# Fitting a nanobody to a CHRD domain-containing protein

How can one binder suit a surface that mixes charged side chains, aromatic rings and exposed backbone? That is the problem posed by a patch of strands and loops on the target, a CHRD domain-containing protein from Pseudomonadota. Polar groups that lose their water need new partners, while nonpolar surfaces need a close fit.

Every structure and binding outcome here comes from computation, not measurement.

Target sequence: MQSRAVSHLMTRLVLVGGALFFSITAHAGEADVVAATATKTGENTYRFDVTVAHDDTGWDHYANVWQVIGPDGAIIGERILAHPHVNEQPFTRSLSGVSIPTDITGVTLRAGDLVHEFGGAELYLELPSEVGQTVTVSD

Starting nanobody: QVQLQESGGGLVQAGGSLRLSCAASGSISSFDYMGWYRQAPGKQRELVAVIESGSTAYADSVKGRFTISRDNAKNTVYLQMDSLRPEDTAVYYCNAKSYRSSSGDYWGQGTQVTVSS

Computed backbone of the complex, before any changes:
Amino acid sequence: MQSRAVSHLMTRLVLVGGALFFSITAHAGEADVVAATATKTGENTYRFDVTVAHDDTGWDHYANVWQVIGPDGAIIGERILAHPHVNEQPFTRSLSGVSIPTDITGVTLRAGDLVHEFGGAELYLELPSEVGQTVTVSD
Amino acid sequence: QVQLQESGGGLVQAGGSLRLSCAASGSISSFDYMGWYRQAPGKQRELVAVIESGSTAYADSVKGRFTISRDNAKNTVYLQMDSLRPEDTAVYYCNAKSYRSSSGDYWGQGTQVTVSS
Repeated sequence: MQSRAVSHLMTRLVLVGGALFFSITAHAGEADVVAATATKTGENTYRFDVTVAHDDTGWDHYANVWQVIGPDGAIIGERILAHPHVNEQPFTRSLSGVSIPTDITGVTLRAGDLVHEFGGAELYLELPSEVGQTVTVSD
Repeated sequence: QVQLQESGGGLVQAGGSLRLSCAASGSISSFDYMGWYRQAPGKQRELVAVIESGSTAYADSVKGRFTISRDNAKNTVYLQMDSLRPEDTAVYYCNAKSYRSSSGDYWGQGTQVTVSS
């Protein structure tokens, strides 16, 4: 009884929620950061490799940027994603030479798209402390 | 300093083909992004084609007619343009980007493509 009622409710929630949740899942289309790697390349410099997932459909709707965000909300680094990745999902792109003051010990990675800007999943990453070290985080 | 030089432009009849070349003064293997842009009179410069990390993408208006490729051994990026239309008339620019926080864009001087009806 409970499983059938939950199944029909979940089916109606998926169908009614499919109408509401289909528009959210299909049209919310937010760009998600699903993995990030930071490599310390110098005393105050880093390389980031950030993996983004987004239902890119073409030039009208694609993930167009990811950012390195400091603890005060400042944009420390910005990687323009210059074209759609309709068939390459998830995808990884890098930004090198990112200068981060030594008193910042962690950053947030976020991704944006042309329609929803920023609003998808973000990842927090503690920075590597020694030159040549890497830190990787994933959802 | 990197310099890019386009060649292969010219006058062609509609339905014809041209191959644009972009020769670099340094190794292009160090660039994450190589692209072709175009600008028609009175219009903004627009992306035509890009090759980045083995992926390609095309403007909708050229998809299926244009092909971008790169040959790192020759330090050259190509744009093969087939089934040309009068609307393809523009100055075509080669572009290279380095995604470093202290580095920027590199652009060629452009080559004219004119497609007569």

Numbering is sequential along each chain and follows no antibody scheme. All edits are in the binder, and each mutant is compared with the working design, the best so far.

## 1. A57Y/R100Y

Q: A57 in CDR2 rests against target H83, and R100 in CDR3 grazes target L95 and S96. What happens when both become tyrosine?

A: The pair is predicted to stabilize the complex and enters the working design. Y57 hydrogen-bonds to target W59 and lies against W59, H83 and P84, while Y100 covers target S96 and G97. Hydrogen bonds from binder E52 and Y58 are lost. The rings probably compensate by burying more surface, though neither edit can be credited alone.

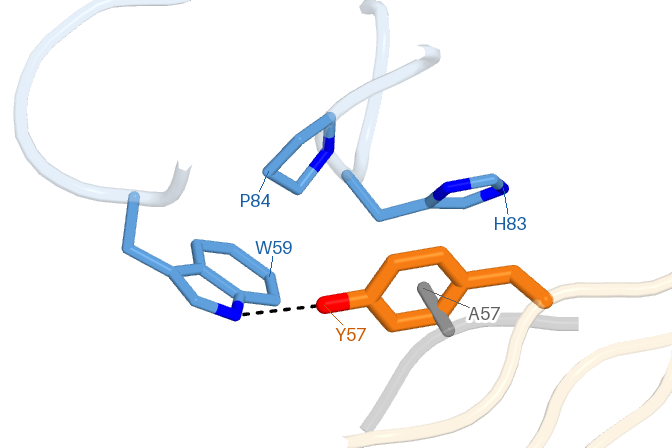
A57Y beside target W59, H83 and P84, with the old side chain gray, the new one orange and target residues blue. In every panel, a dashed line is a polar contact in that particular model; the description keeps to bonds found in a majority of the models.

## 2. S55T

Q: S55 in CDR2 hydrogen-bonds to target E88. How does threonine compare?

A: Predicted stability is about the same, so serine stays. T55 loses the bond and only brushes target R93, suggesting that this bond contributes little here.

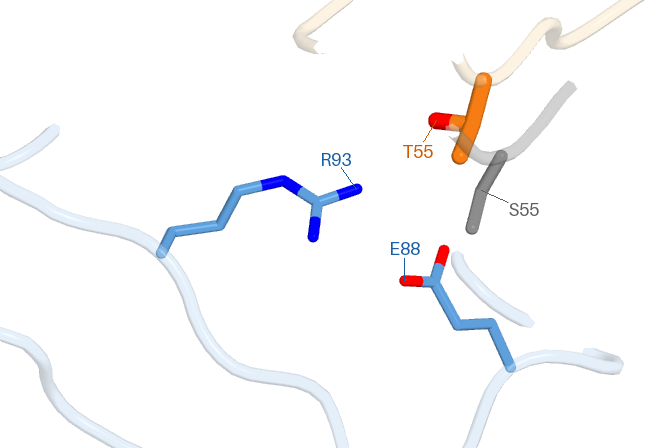
S55T with target E88 and R93.

## 3. Y33F

Q: Y33 in CDR1 sits against target A82. What follows from removing its hydroxyl?

A: This edit is predicted to destabilize the complex greatly, and tyrosine is retained. The mutant cannot be placed reliably on the target. The hydroxyl appears important, although the contact with target A82 does not explain why.

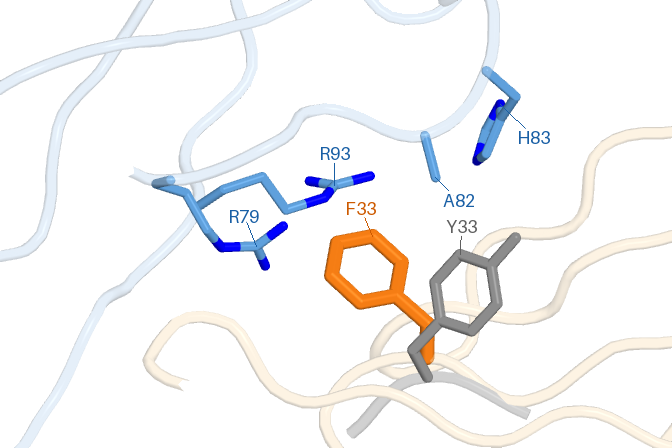
Y33F laid onto the working design's pose, near target R79, A82, H83 and R93.

## 4. S102N

Q: S102 in CDR3 makes glancing contact with target L95. What does an amide do here?

A: It leaves predicted stability essentially unchanged and is not adopted. N102 skims target E78 and L95, while binder Y57 loses contact with target P84. Position 102 seems peripheral for these small polar residues.

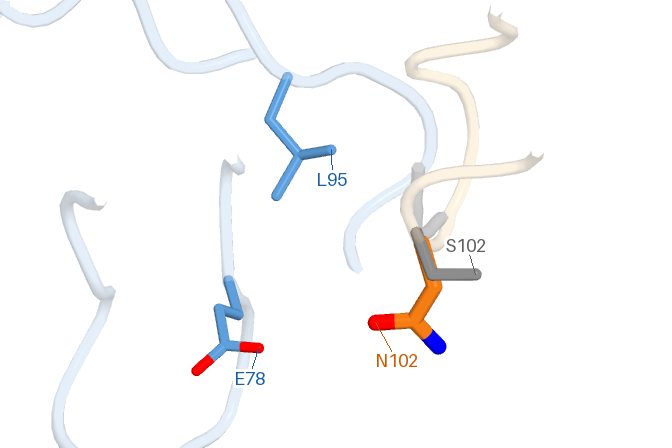
S102N with target E78 and L95.

## 5. S55P/S102Y

Q: S55 bonds to target E88, and S102 just reaches target L95. How do proline and tyrosine fare in their places?

A: Strong destabilization is predicted, and both edits are dropped. No dependable binding geometry emerges. Proline may distort CDR2, or tyrosine may be too bulky, but the pair cannot distinguish these causes.

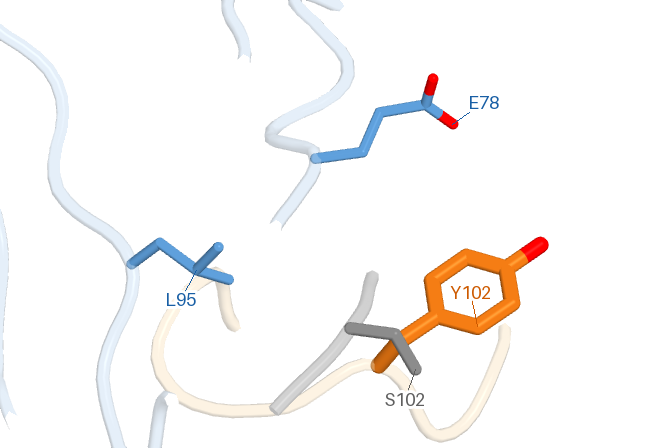
S102Y laid onto the working design's pose, near target E78 and L95.

## 6. Y99R/Y100H

Q: Y99 in CDR3 lies against target R79, hydrogen-bonds to it, and pairs backbones with target S96. Y100 covers target S96 and G97. What if they become arginine and histidine?

A: The mutant is predicted to destabilize the complex severely, so both tyrosines stay. Its placement is uncertain. Repulsion between R99 and target R79 is plausible, as is lost packing at either position.

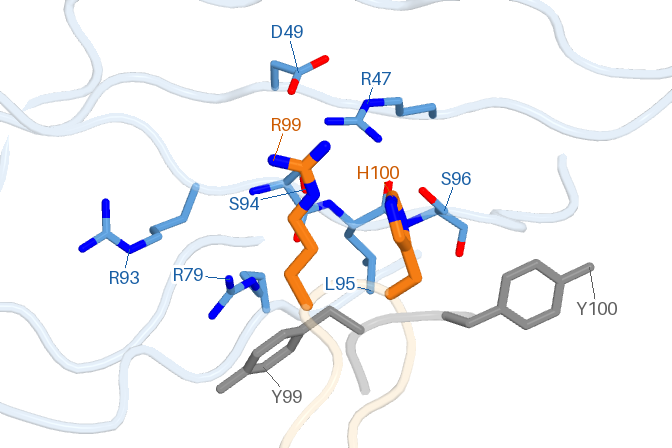
Y99R/Y100H laid onto the working design's pose, with target residues including R79, R93, L95 and S96.

## 7. V50P/Y57R

Q: V50 in CDR2 lightly contacts target H83, while Y57 engages target W59, H83 and P84. What comes of proline and arginine here?

A: The predicted complex is far less stable, and the working design stands. Without a trustworthy pose, explanations are tentative: proline removes a backbone hydrogen-bond donor, and arginine replaces a fitted ring with a flexible, charged chain.

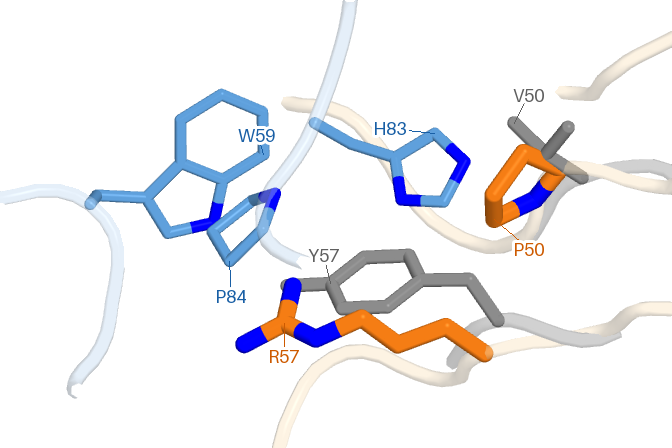
V50P/Y57R laid onto the working design's pose, near target W59, H83 and P84.

## 8. E52N/Y99D

Q: E52 in CDR2 forms salt bridges with target R79 and R93, and Y99 contacts target R79 and S96. What happens when position 52 loses its charge and 99 gains one?

A: These edits are predicted to destabilize the complex and are discarded. The binder adopts a different pose, with N52 making no lasting contact and D99 forming a backbone hydrogen bond with target R79 and another bond with target H83. These apparently cannot replace the salt bridges and ring together.

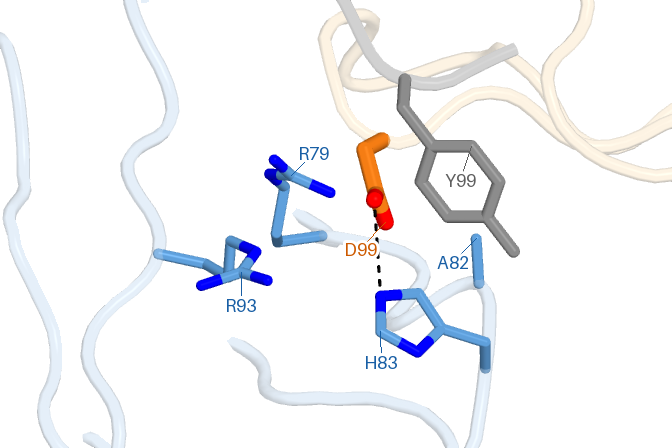
Y99D with the old binder laid onto the new pose, near target R79, A82, H83 and R93.

## 9. S55T/S103N

Q: S55 bonds to target E88, while S103 in CDR3 grazes target E78, R79 and I80. What results from threonine at 55 with asparagine at 103?

A: Together they are predicted to stabilize the complex, and both are carried forward. N103 hydrogen-bonds to the backbone of target E78 and I80 and nestles against R79 and I80. T55 only brushes target E88 and R93. Since S55T alone was neutral, the gain probably comes from asparagine, whose amide can both donate and accept bonds along a strand.

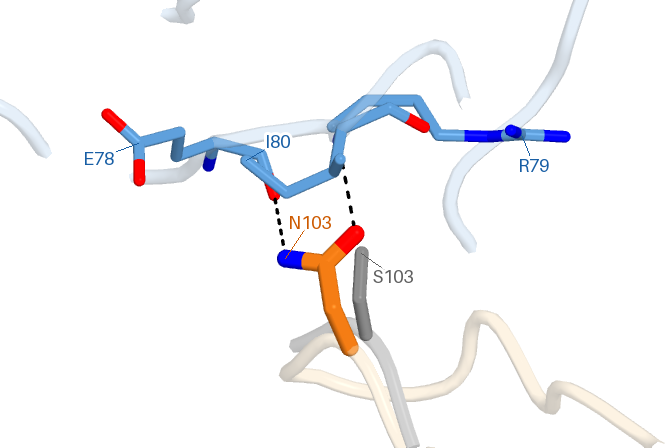
S103N with target E78, R79 and I80.

## 10. Y57A/N103S

Q: In the current model, Y57 leans on target H83, and N103 bonds to the backbone of target E78 and I80. What if both return to their starting residues?

A: A large predicted destabilization follows, so neither reversion is kept. A57 still meets target H83, and S103 holds target I80 but not E78 or R79. Binder E52 and Y58 regain their original hydrogen bonds, which seemingly cannot make up for the smaller side chains.

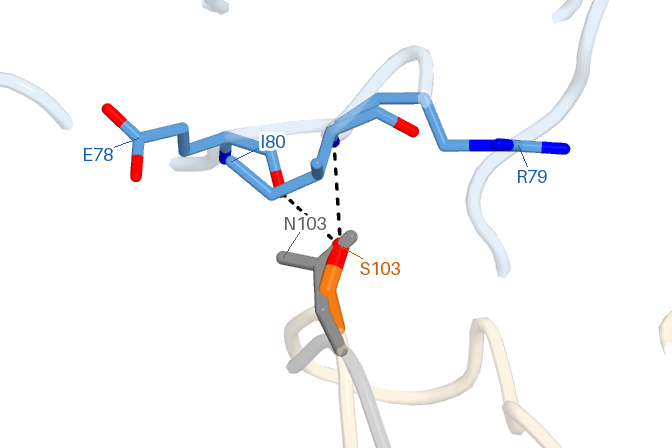
N103S with target E78, R79 and I80.

## 11. Y99E/N103R

Q: Y99 now contacts target R79, L95 and S96, and N103 lies along target E78 to I80. How does placing an acid at 99 and a base at 103 work out?

A: It is predicted to destabilize the complex sharply and is set aside. No reliable pose is found. Although each new charge has an opposite nearby, shape and hydrogen bonding may matter more than charge matching.

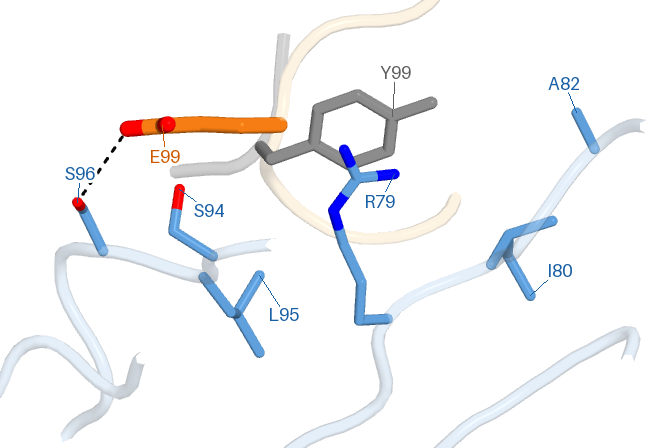
Y99E with target residues including R79, L95 and S96.

## 12. S101G/N103Q

Q: S101 in CDR3 pairs backbones with target S96, and N103 bonds to target E78 and I80. What if the first loses its side chain and the second gains a methylene?

A: Predicted stability falls, and the working design is unchanged. G101 preserves its backbone bond. Q103 keeps the bond to target E78, loses that to I80 and meets target L95. The longer amide may fit the strand less well, or glycine may loosen the loop.

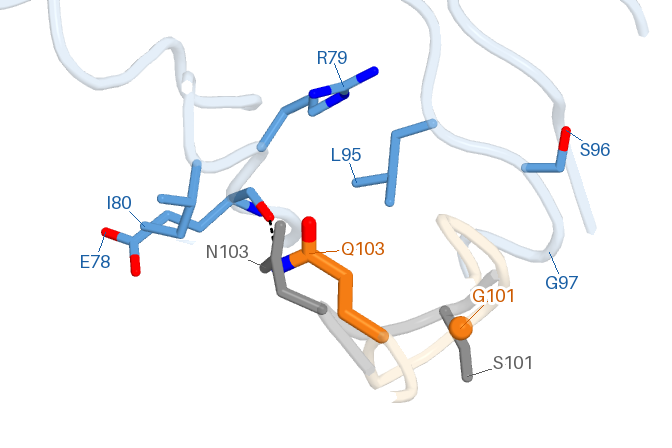
S101G/N103Q with target residues including E78, I80, L95 and S96.

## 13. Y99V

Q: Y99 rests against target R79 and L95 and hydrogen-bonds to R79 and S96. How does valine serve instead?

A: Valine is predicted to destabilize the complex greatly, so Y99 remains. The binder has no convincing placement. A short, branched side chain probably cannot supply tyrosine's reach, flat face or hydroxyl.

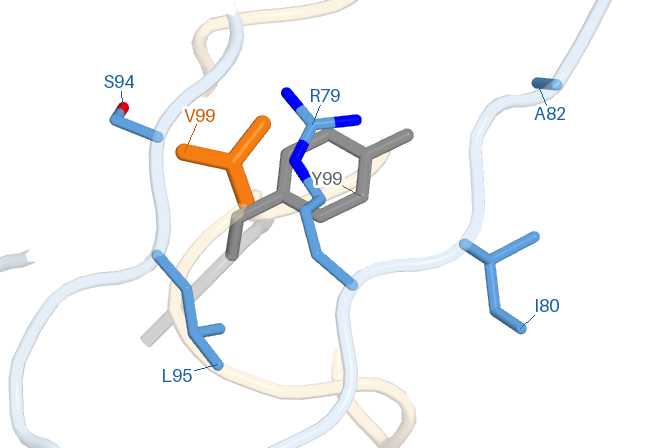
Y99V laid onto the working design's pose, near target R79, I80, A82, S94 and L95.

## 14. E52D

Q: E52 forms salt bridges with target R79 and R93 and lies against the latter. What does shortening it by one carbon do?

A: Aspartate is predicted to stabilize the complex and joins the working design. D52 keeps its interactions with target R93, gives up the R79 bridge and hydrogen-bonds to target H83. Binder S53 now meets target R93, and binder T55 contacts and bonds to target E88. The shorter acid may let CDR2 settle closer.

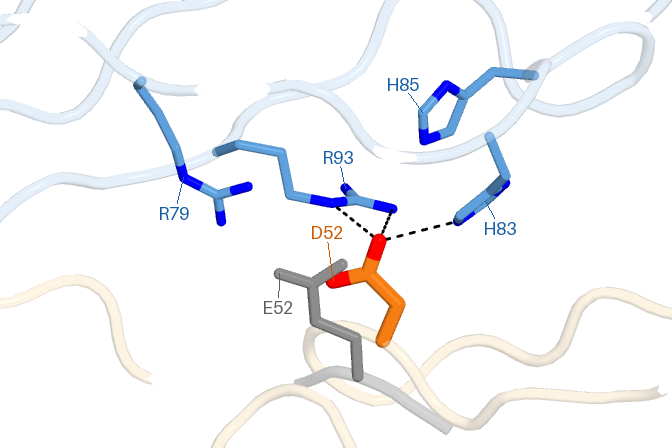
E52D with target R79, H83, H85 and R93.

## 15. S98N/G104K

Q: Neither S98 nor G104 in CDR3 contacts the target consistently. What do asparagine and lysine change?

A: The complex is predicted to be about as stable as before, and the edits are not taken up. Binder N103 gains contact with target R79, while binder Y99 loses target L95. Neither new residue engages the target, which probably explains the tolerance.

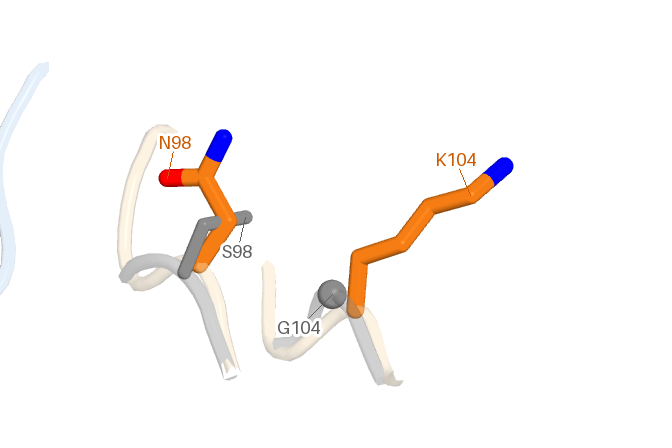
S98N/G104K, with no target residue close enough to be drawn.

## 16. Y99H

Q: Y99 contacts target R79, L95 and S96. What happens with histidine, another polar aromatic residue?

A: The prediction is a much less stable complex, and tyrosine stays. The pose is unresolved. Histidine's smaller ring may be unable to reproduce tyrosine's packing and hydrogen bond at target R79.

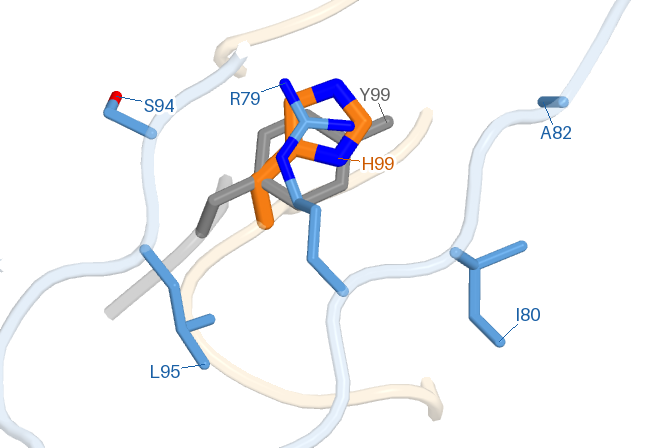
Y99H with target R79, I80, A82, S94 and L95.

## 17. D52G/N103H

Q: D52 engages target H83 and R93, and N103 bonds to the backbone of target E78 and I80. How do glycine and histidine compare?

A: This pair is predicted to destabilize the complex severely and is rejected. The model cannot place the binder with confidence. Glycine cannot form the salt bridge, and histidine may fit the strand poorly, so either could be responsible.

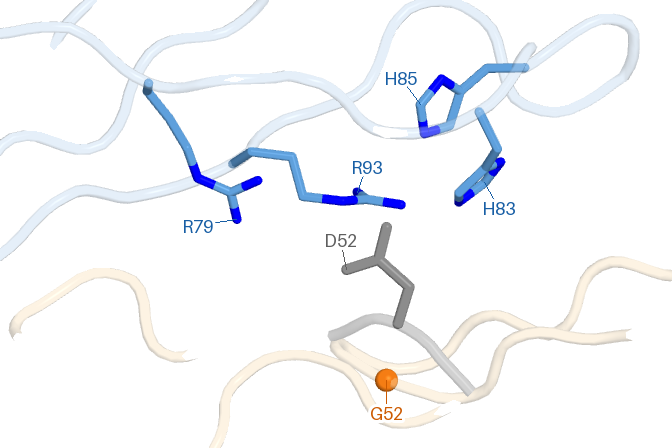
D52G laid onto the working design's pose, near target R79, H83, H85 and R93.

## 18. Y57M

Q: Y57 lies against target W59, H83 and P84 and hydrogen-bonds to W59. What does methionine do here?

A: It is predicted to destabilize the complex strongly, so Y57 is kept. M57 touches the same residues but lacks the hydrogen bond. Binder D52 and S53 also lose packing against target R93, as does binder T55 against target E88. The rigid phenol may help seat the whole of CDR2.

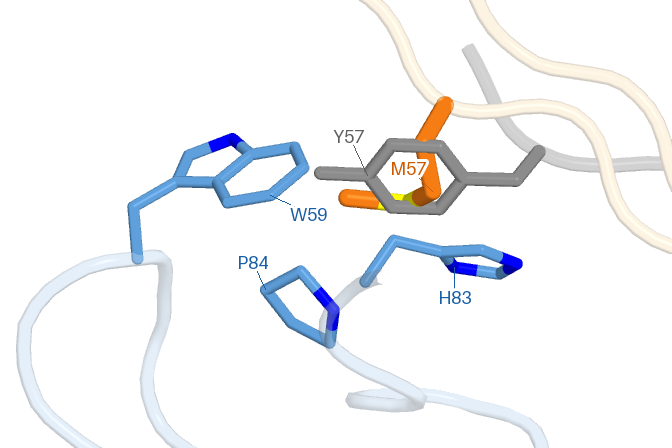
Y57M with target W59, H83 and P84.

## What this target wants from a binder

The best design is mutant 14, which carries E52D/S55T/A57Y/R100Y/S103N and is predicted to form a far more stable complex than the starting nanobody, with a confidently modelled interface.

Final sequence: QVQLQESGGGLVQAGGSLRLSCAASGSISSFDYMGWYRQAPGKQRELVAVIDSGTTYYADSVKGRFTISRDNAKNTVYLQMDSLRPEDTAVYYCNAKSYYSSNGDYWGQGTQVTVSS

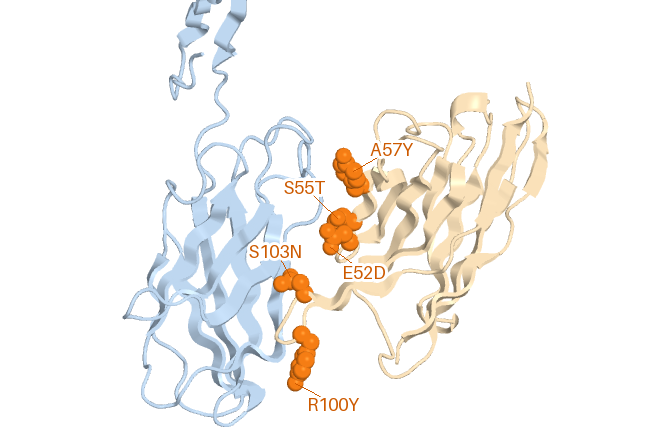
The final complex, with the target pale blue, the binder pale orange and side chains that differ from the start as orange spheres.

The predictions most clearly favor tyrosine at binder positions 33, 57 and 99, facing target A82, the W59/H83/P84 patch and R79, respectively. They also favor a short acid at binder position 52, beside target H83 and R93, and a short amide at 103 for the backbone of target E78 and I80. Binder Y99 and S101 pair backbones with target S96. Binder Y100 adds contact there, though its separate contribution is untested.

Threonine at binder position 55, asparagine at 102 and the S98N/G104K pair appear tolerated. The predictions argue against removing the hydroxyl at 33, exchanging the ring at 57 for a flexible chain, or shrinking residue 99. On the weaker evidence of paired edits, they also discourage proline in CDR2, charge at 99, loss of the acid at 52 and larger residues at 103.